Replacements in a minibinder against HmuY

The target is the HmuY protein from Porphyromonas.

Target sequence: MNRTIFISLVILAALSLTSCGKKPGEAPSPDASAKEYTQSKPTEFQGEWIYFSFATGKEVGGVTESNYQERSDWDIAFNSFFFRTNSGKSGKGKGGALKTDKQNLADVKEAPITGYGIDEDYVALGYNGKVIEHKTTANVVLSGISKIQLQPRVDIRLGEAIRFQGPPPTYTPNENIFIIRTADGKYAKVKFVSYSNAEGRPGYISFKYVYQADGSTKLN

Starting binder sequence: MSSKAEREKLEYELWNLIIKVLYKKFGKSYIDDEDARQLASILLFQYEPTDEEIKDHIKELKKALS

All structures and outcomes here are computed, so every change in binding is a prediction rather than a measurement.

The first design, Y47G+H57N, scores below the starting binder, which remains the template for further replacements. Binder Tyr47, in a loop, loses its side chain, and His57 in helix 3 exchanges its ring for a small amide. Neither binder can be placed reliably on the target, so no contact explains the difference.

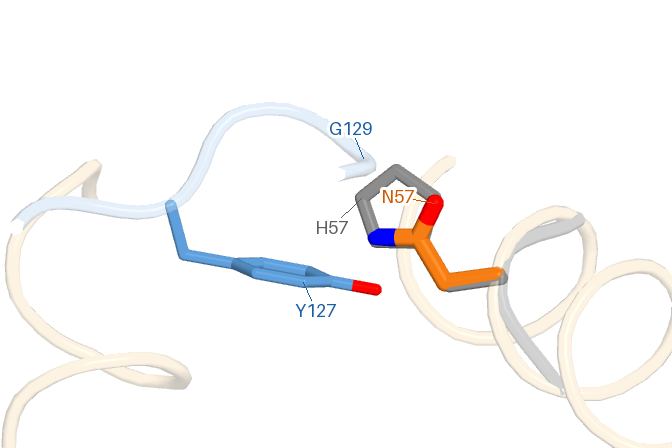
H57N near target Tyr127 and Gly129, with the old binder laid onto the new pose, the old side chain in gray, the new in orange and target residues in blue. Throughout, dashed lines are the polar contacts of just the one model drawn; some don't hold up in repeat predictions, and the text doesn't count them.

R37E+L39F, both in the binder's helix 2, gives a predicted loss. One replacement reverses a charge and the other puts an aromatic ring in place of a branched aliphatic side chain. The binding position is still uncertain, which leaves the cause open.

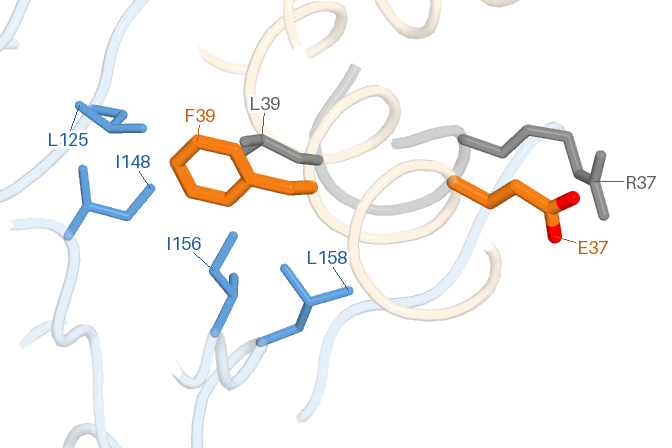
R37E+L39F with target Leu125, Ile148, Ile156 and Leu158.

S41T+F45W is a poorer predicted binder than the template. Both replacements add bulk to helix 2, a methyl group at position 41 and a larger ring system at position 45. Again there is no dependable model of the complex to explain the result.

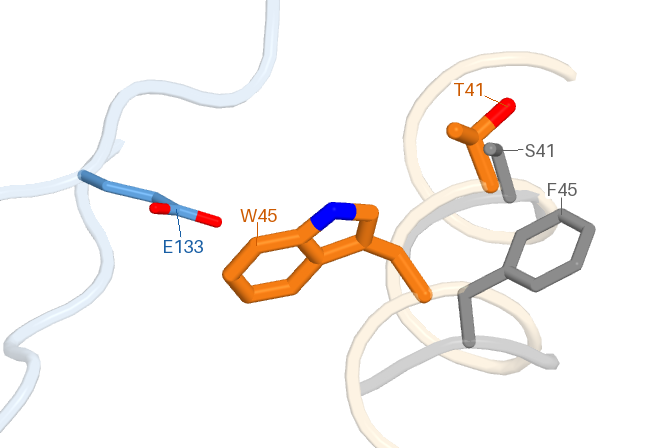
S41T+F45W near target Glu133, with the old binder superimposed on the new pose.

E48M is predicted to be advantageous and becomes the template. The binder now takes up a well-defined position, with Met48, in the loop after helix 2, resting against target Pro169, Tyr171 and Pro202. These rings offer a largely nonpolar surface. A flexible, uncharged methionine probably suits it better than glutamate, whose charge is costly to remove from water.

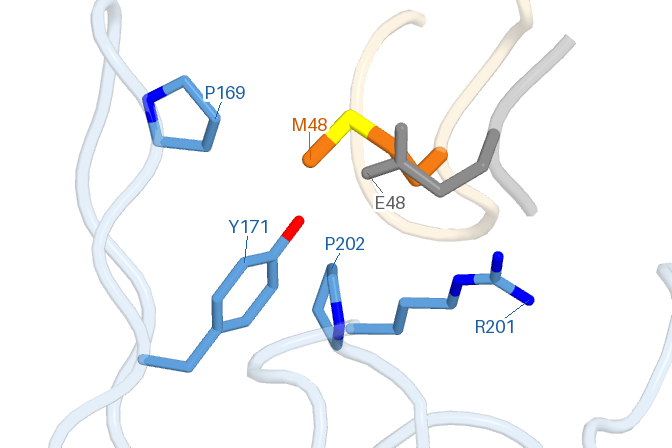
E48M with target Pro169, Tyr171, Arg201 and Pro202.

W15Y+Y47Q scores below this new template. Before the change, binder Trp15 in helix 1 lies against target Pro167, while binder Tyr47 contacts target Thr43, Glu44, Phe45, Asn79 and Ser80 and hydrogen bonds to Asn79. Afterwards the binder has no reliable placement. Shrinking one aromatic side chain and removing the other plausibly costs packing surface, though their effects cannot be separated.

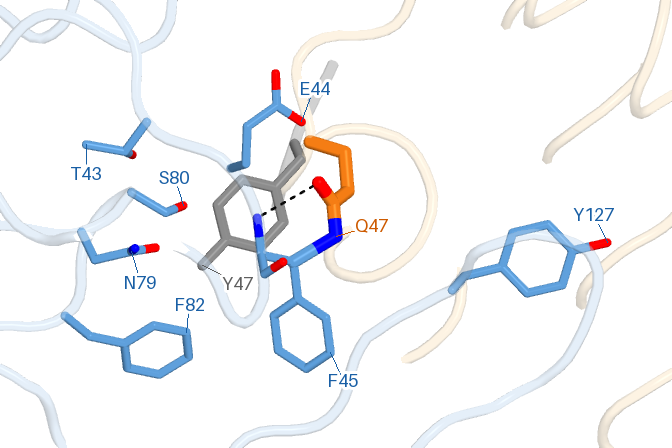
Y47Q with target Thr43, Glu44, Phe45, Asn79 and Ser80.

I18Y+H57M is predicted to be damaging. In the template, Ile18 of helix 1 and His57 of helix 3 both meet target Tyr127, and the histidine also reaches target Asn128 and Gly129. With the replacements, the modelled arrangement becomes uncertain. A bulky tyrosine may crowd this spot, or methionine may fit it less well than the flat, polar histidine.

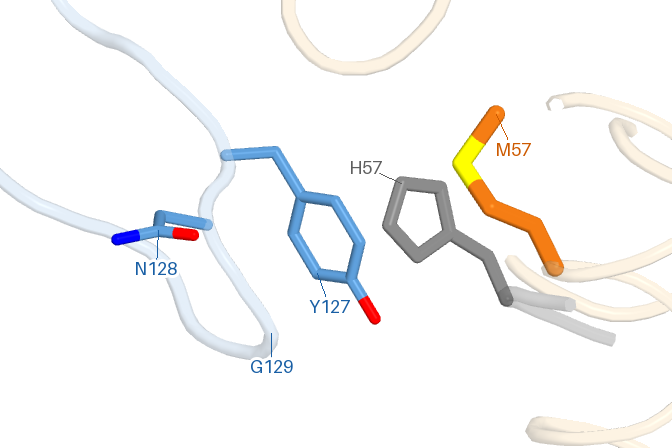
H57M with target Tyr127, Asn128 and Gly129.

S41A+L43I brings a predicted gain, and both helix 2 replacements are carried forward. Binder Ala41 stays against target Phe164 but gives up the serine's hydrogen bond to the backbone of target Gly166. Binder Ile43 keeps the leucine's contacts with target Leu125, Gly126 and Tyr127 and adds Val131. Elsewhere, binder Tyr12 gains packing and a hydrogen bond to the backbone at target Pro167, and binder Ile31 shifts from target Leu150 to Ile148. A closer nonpolar fit may outweigh the lost bond, but neither replacement can be credited alone.

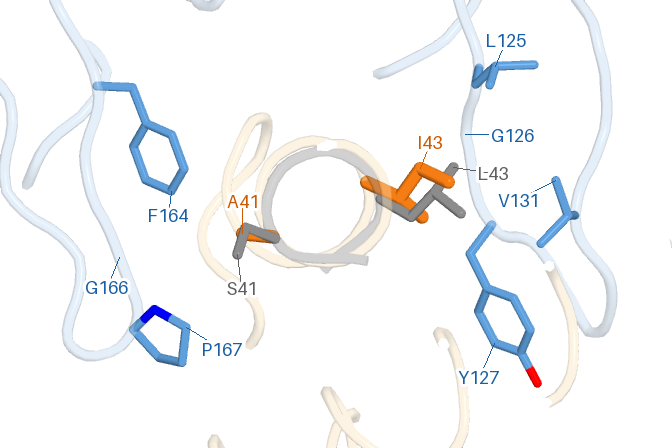
S41A+L43I with target Leu125, Gly126, Tyr127, Val131, Phe164, Gly166 and Pro167.

With Y12E+Y30L, the design scores below the template. Binder Tyr12 in helix 1 lies on target Pro167 and Pro168 and bonds to the Pro167 backbone, whereas Glu12 makes no lasting contact. Binder Tyr30, in a loop, hydrogen bonds to the backbone of target Gln149 and Leu150, whereas Leu30 only grazes Leu150. Binder Ile31 and Leu39 also lose touch with target Ile148. Aromatic faces pair well with proline rings, so losing Tyr12 is a plausible cause, although position 30 may contribute.

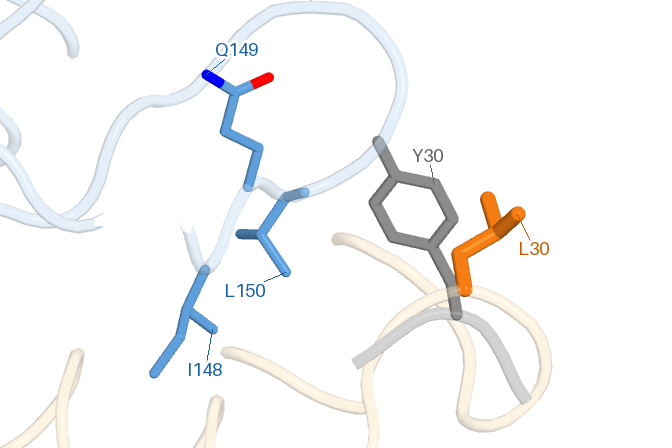
Y30L with target Ile148, Gln149 and Leu150.

L22Y+H57N produces a large predicted loss. The template has Leu22 of helix 1 against target Val131 and its His57 against target Tyr127, while the new design cannot be positioned with confidence. Tyrosine may be too large for the leucine's space, and asparagine may cover Tyr127 less well than histidine. H57N was also in the first design, but there too it had a partner, so its own share is unknown.

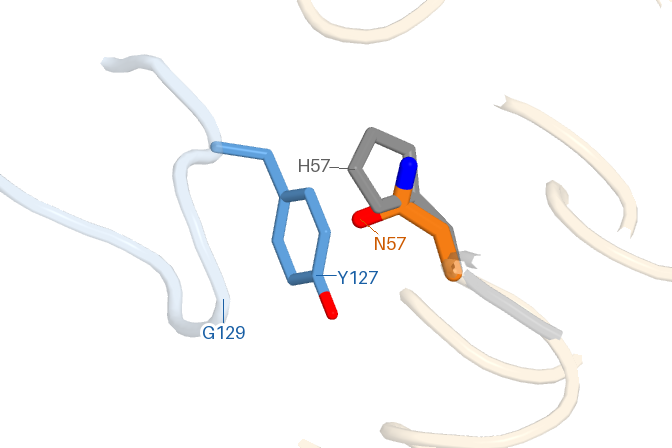
H57N near target Tyr127 and Gly129, with the variant laid onto the earlier design's pose.

Y30E+I42F makes a poorer predicted binder. Binder Glu30 trades the tyrosine's bonds to the target backbone for a hydrogen bond to target Gln151. In helix 2, binder Phe42 keeps the isoleucine's contacts with target Leu158 and Phe164 and adds Phe81 and Phe82. The contacts do not readily explain the loss. The larger ring might fit awkwardly, or the new charge might be unfavorable; touching more of the target is no guarantee of a predicted gain.

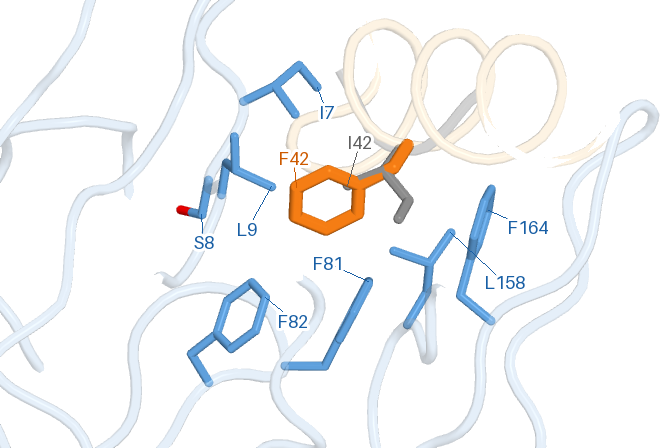
I42F with target Phe81, Phe82, Leu158 and Phe164.

F45A is predicted to be severely damaging. Binder Phe45, at the end of helix 2, nestles against target Phe164, Pro167 and Pro169, and its backbone hydrogen bonds to target Tyr171. With alanine there, the binder no longer has a well-defined position. This replacement comes alone, so the loss belongs to position 45. Since alanine could still make the backbone bond, the ring's packing against aromatic and proline surfaces is probably what matters.

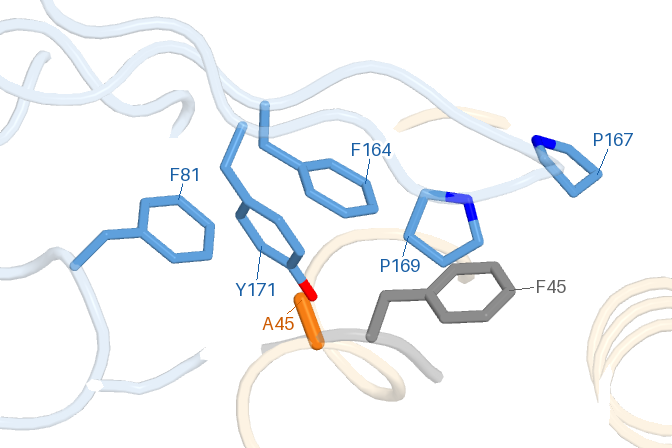
F45A with target Phe81, Phe164, Pro167, Pro169 and Tyr171.

F45I+Y47V scores far below the template. It removes both the binder ring beside target Phe164 and the one beside target Thr43, Glu44 and Phe45, and no trustworthy placement remains. Isoleucine and valine are hydrophobic, so nonpolar character alone appears insufficient for this pair of positions. Their short, branched shapes presumably lack the reach and flat faces of the rings.

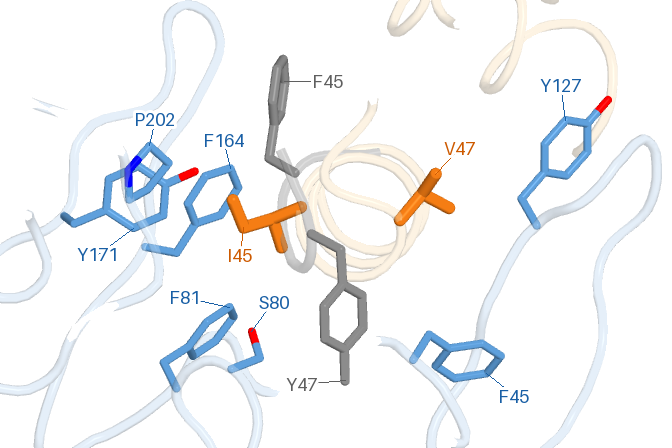
F45I+Y47V in the binder, with target Phe45, Ser80, Phe81, Tyr127, Phe164, Tyr171 and Pro202.

Y30N+L61A is a better predicted binder and takes over as the template. Binder Asn30 only brushes target Leu150 and Gln151, without the tyrosine's hydrogen bonds. In helix 3, binder Leu61 had leaned on target Tyr127, and Ala61 instead bonds to it through its own backbone. Binder Glu60 gains contact with target Gly129, while binder Val21 and Ile31 lose target Val131 and Ile148, respectively. The smaller alanine may let helix 3 settle closer, though the contacts give no clear explanation. The bonds made by Tyr30 are evidently dispensable here, which suggests that the earlier losses involving position 30 may owe more to Y12E and I42F.

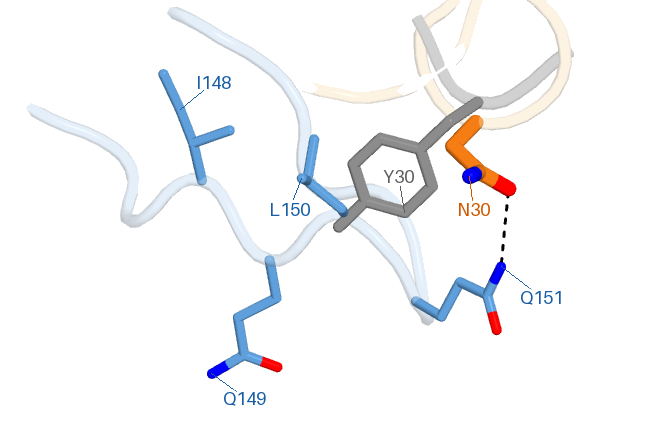
Y30N with target Ile148, Gln149, Leu150 and Gln151.

Y12Q+F26N leads to a large predicted loss. Binder Gln12 scarcely reaches target Pro167, giving up the tyrosine's packing on Pro167 and Pro168 and its bond to the target backbone. Further along helix 1, binder Asn26 still contacts target Leu150, as the phenylalanine did, and adds a hydrogen bond to the backbone of target Gln151. Binder His57 also picks up target Asn128. These additions apparently cannot make up for exchanging aromatic rings for polar amides beside nonpolar target residues, though either replacement could dominate.

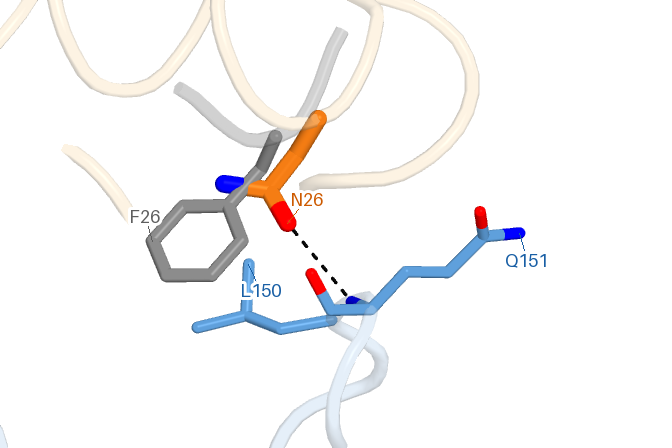
F26N with target Leu150 and Gln151.

F45E+Y47I is a much poorer predicted binder than the template. Binder Glu45 touches target Phe164 and Tyr171 and hydrogen bonds to the latter, but no longer covers Pro167 or Pro169. Binder Ile47 leaves the tyrosine's site altogether and meets target Tyr127. Between them, binder Gln46 gains contact with target Phe45 but loses its hydrogen bonds to target Ser80 and Leu125, and binder Tyr12 slips off target Pro168. A charge on a nonpolar patch and a rearranged loop are both likely costs.

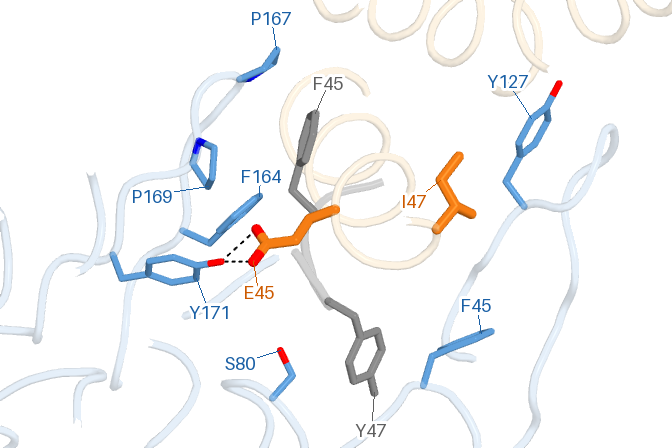
F45E+Y47I in the binder, with target Phe45, Ser80, Tyr127, Phe164, Pro167, Pro169 and Tyr171.

E11Q+Y47F scores above the template, and both replacements are kept. In helix 1, binder Glu11 only skimmed target Pro168 and Pro169, whereas neutral Gln11 sits against Pro169. Binder Phe47 retains target Thr43, Glu44, Phe45 and Ser80 but loses the contact and hydrogen bond with Asn79. Binder Leu39 also gains target Val154. The ring at position 47 therefore seems to matter more than its hydroxyl, and removing a charge beside the prolines may help, but the gain belongs to the pair.

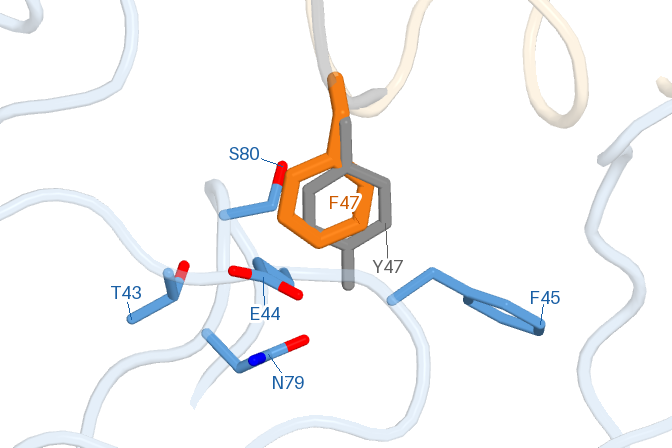
Y47F with target Thr43, Glu44, Phe45, Asn79 and Ser80.

F45H+F47Y is predicted to be strongly damaging, and the template stands. Binder His45 keeps target Phe164, Pro169 and the backbone bond to Tyr171, but loses Pro167. Binder Tyr47 recovers the bond to target Asn79 and drops Thr43. Elsewhere, binder Ile42 and Gln46 both lose target Arg157, binder Leu39 moves from target Val154 to Ile148, and binder Ala61 regains a backbone bond to target Tyr127. Since tyrosine served at position 47 in earlier templates, the smaller, more polar ring of His45 is the likelier main cause.

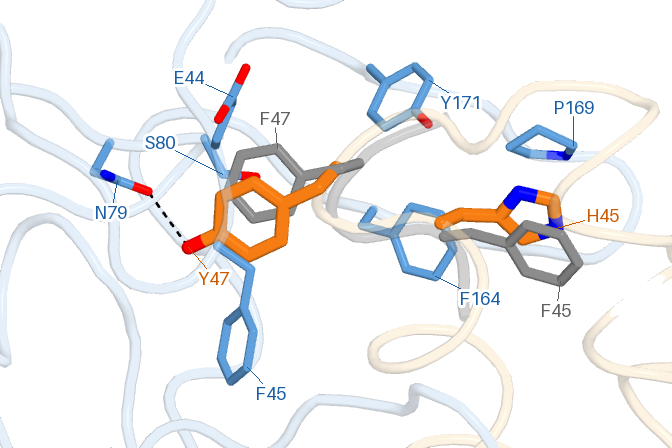
F45H+F47Y in the binder, with target Glu44, Phe45, Asn79, Ser80, Phe164, Pro169 and Tyr171.

The best design overall carries E11Q+Y30N+S41A+L43I+Y47F+E48M+L61A. It is a far better predicted binder than the starting sequence, and its interface is modelled with confidence.

Final binder sequence: MSSKAEREKLQYELWNLIIKVLYKKFGKSNIDDEDARQLAAIILFQFMPTDEEIKDHIKEAKKALS

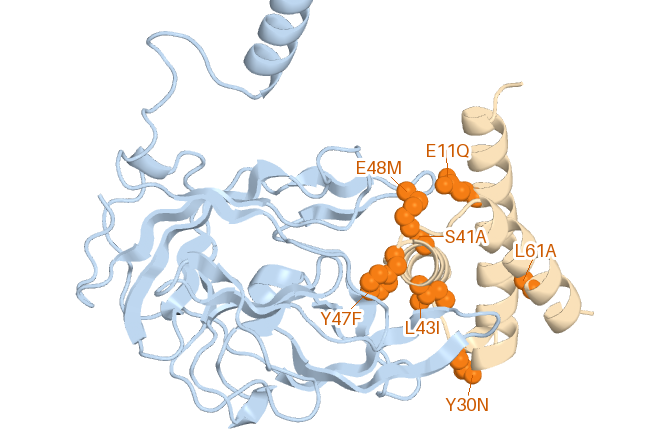
The whole final complex, with the target in pale blue, the binder in pale orange and side chains that differ from the start as orange spheres.

The predictions favor a binder that covers target Phe164 and the loop from Pro167 to Pro169 with aromatic and other uncharged side chains. Binder Phe45 has the firmest support: alanine alone causes a large predicted loss, as do designs containing isoleucine, glutamate or histidine there. Binder Met48 is preferred to glutamate beside target Pro169 and Pro202, also on the evidence of a lone replacement. Paired replacements support keeping binder Tyr12 and Trp15 on the prolines, with Gln11 and Ala41 nearby, and an aromatic ring at binder position 47 against target Thr43 to Phe45, where the hydroxyl is unnecessary.

Along target Leu125 to Val131, the favored binder presents aliphatic Ile18, Leu22 and Ile43 together with His57, and has a small alanine at position 61. It also keeps Phe26 by target Leu150 and Ile42 by target Phe164. Binder Gln46 hydrogen bonds to target Ser80, Leu125 and Arg157, but no replacement tests its importance. The predictions argue against shrinking the rings at binder positions 12 and 45 or making them more polar, and, less certainly, against aromatic bulk at positions 18, 22 and 42. They also discourage trading nonpolar packing for a hydrogen bond, since the side-chain bonds at binder positions 30, 41 and 47 all disappear in designs with predicted gains.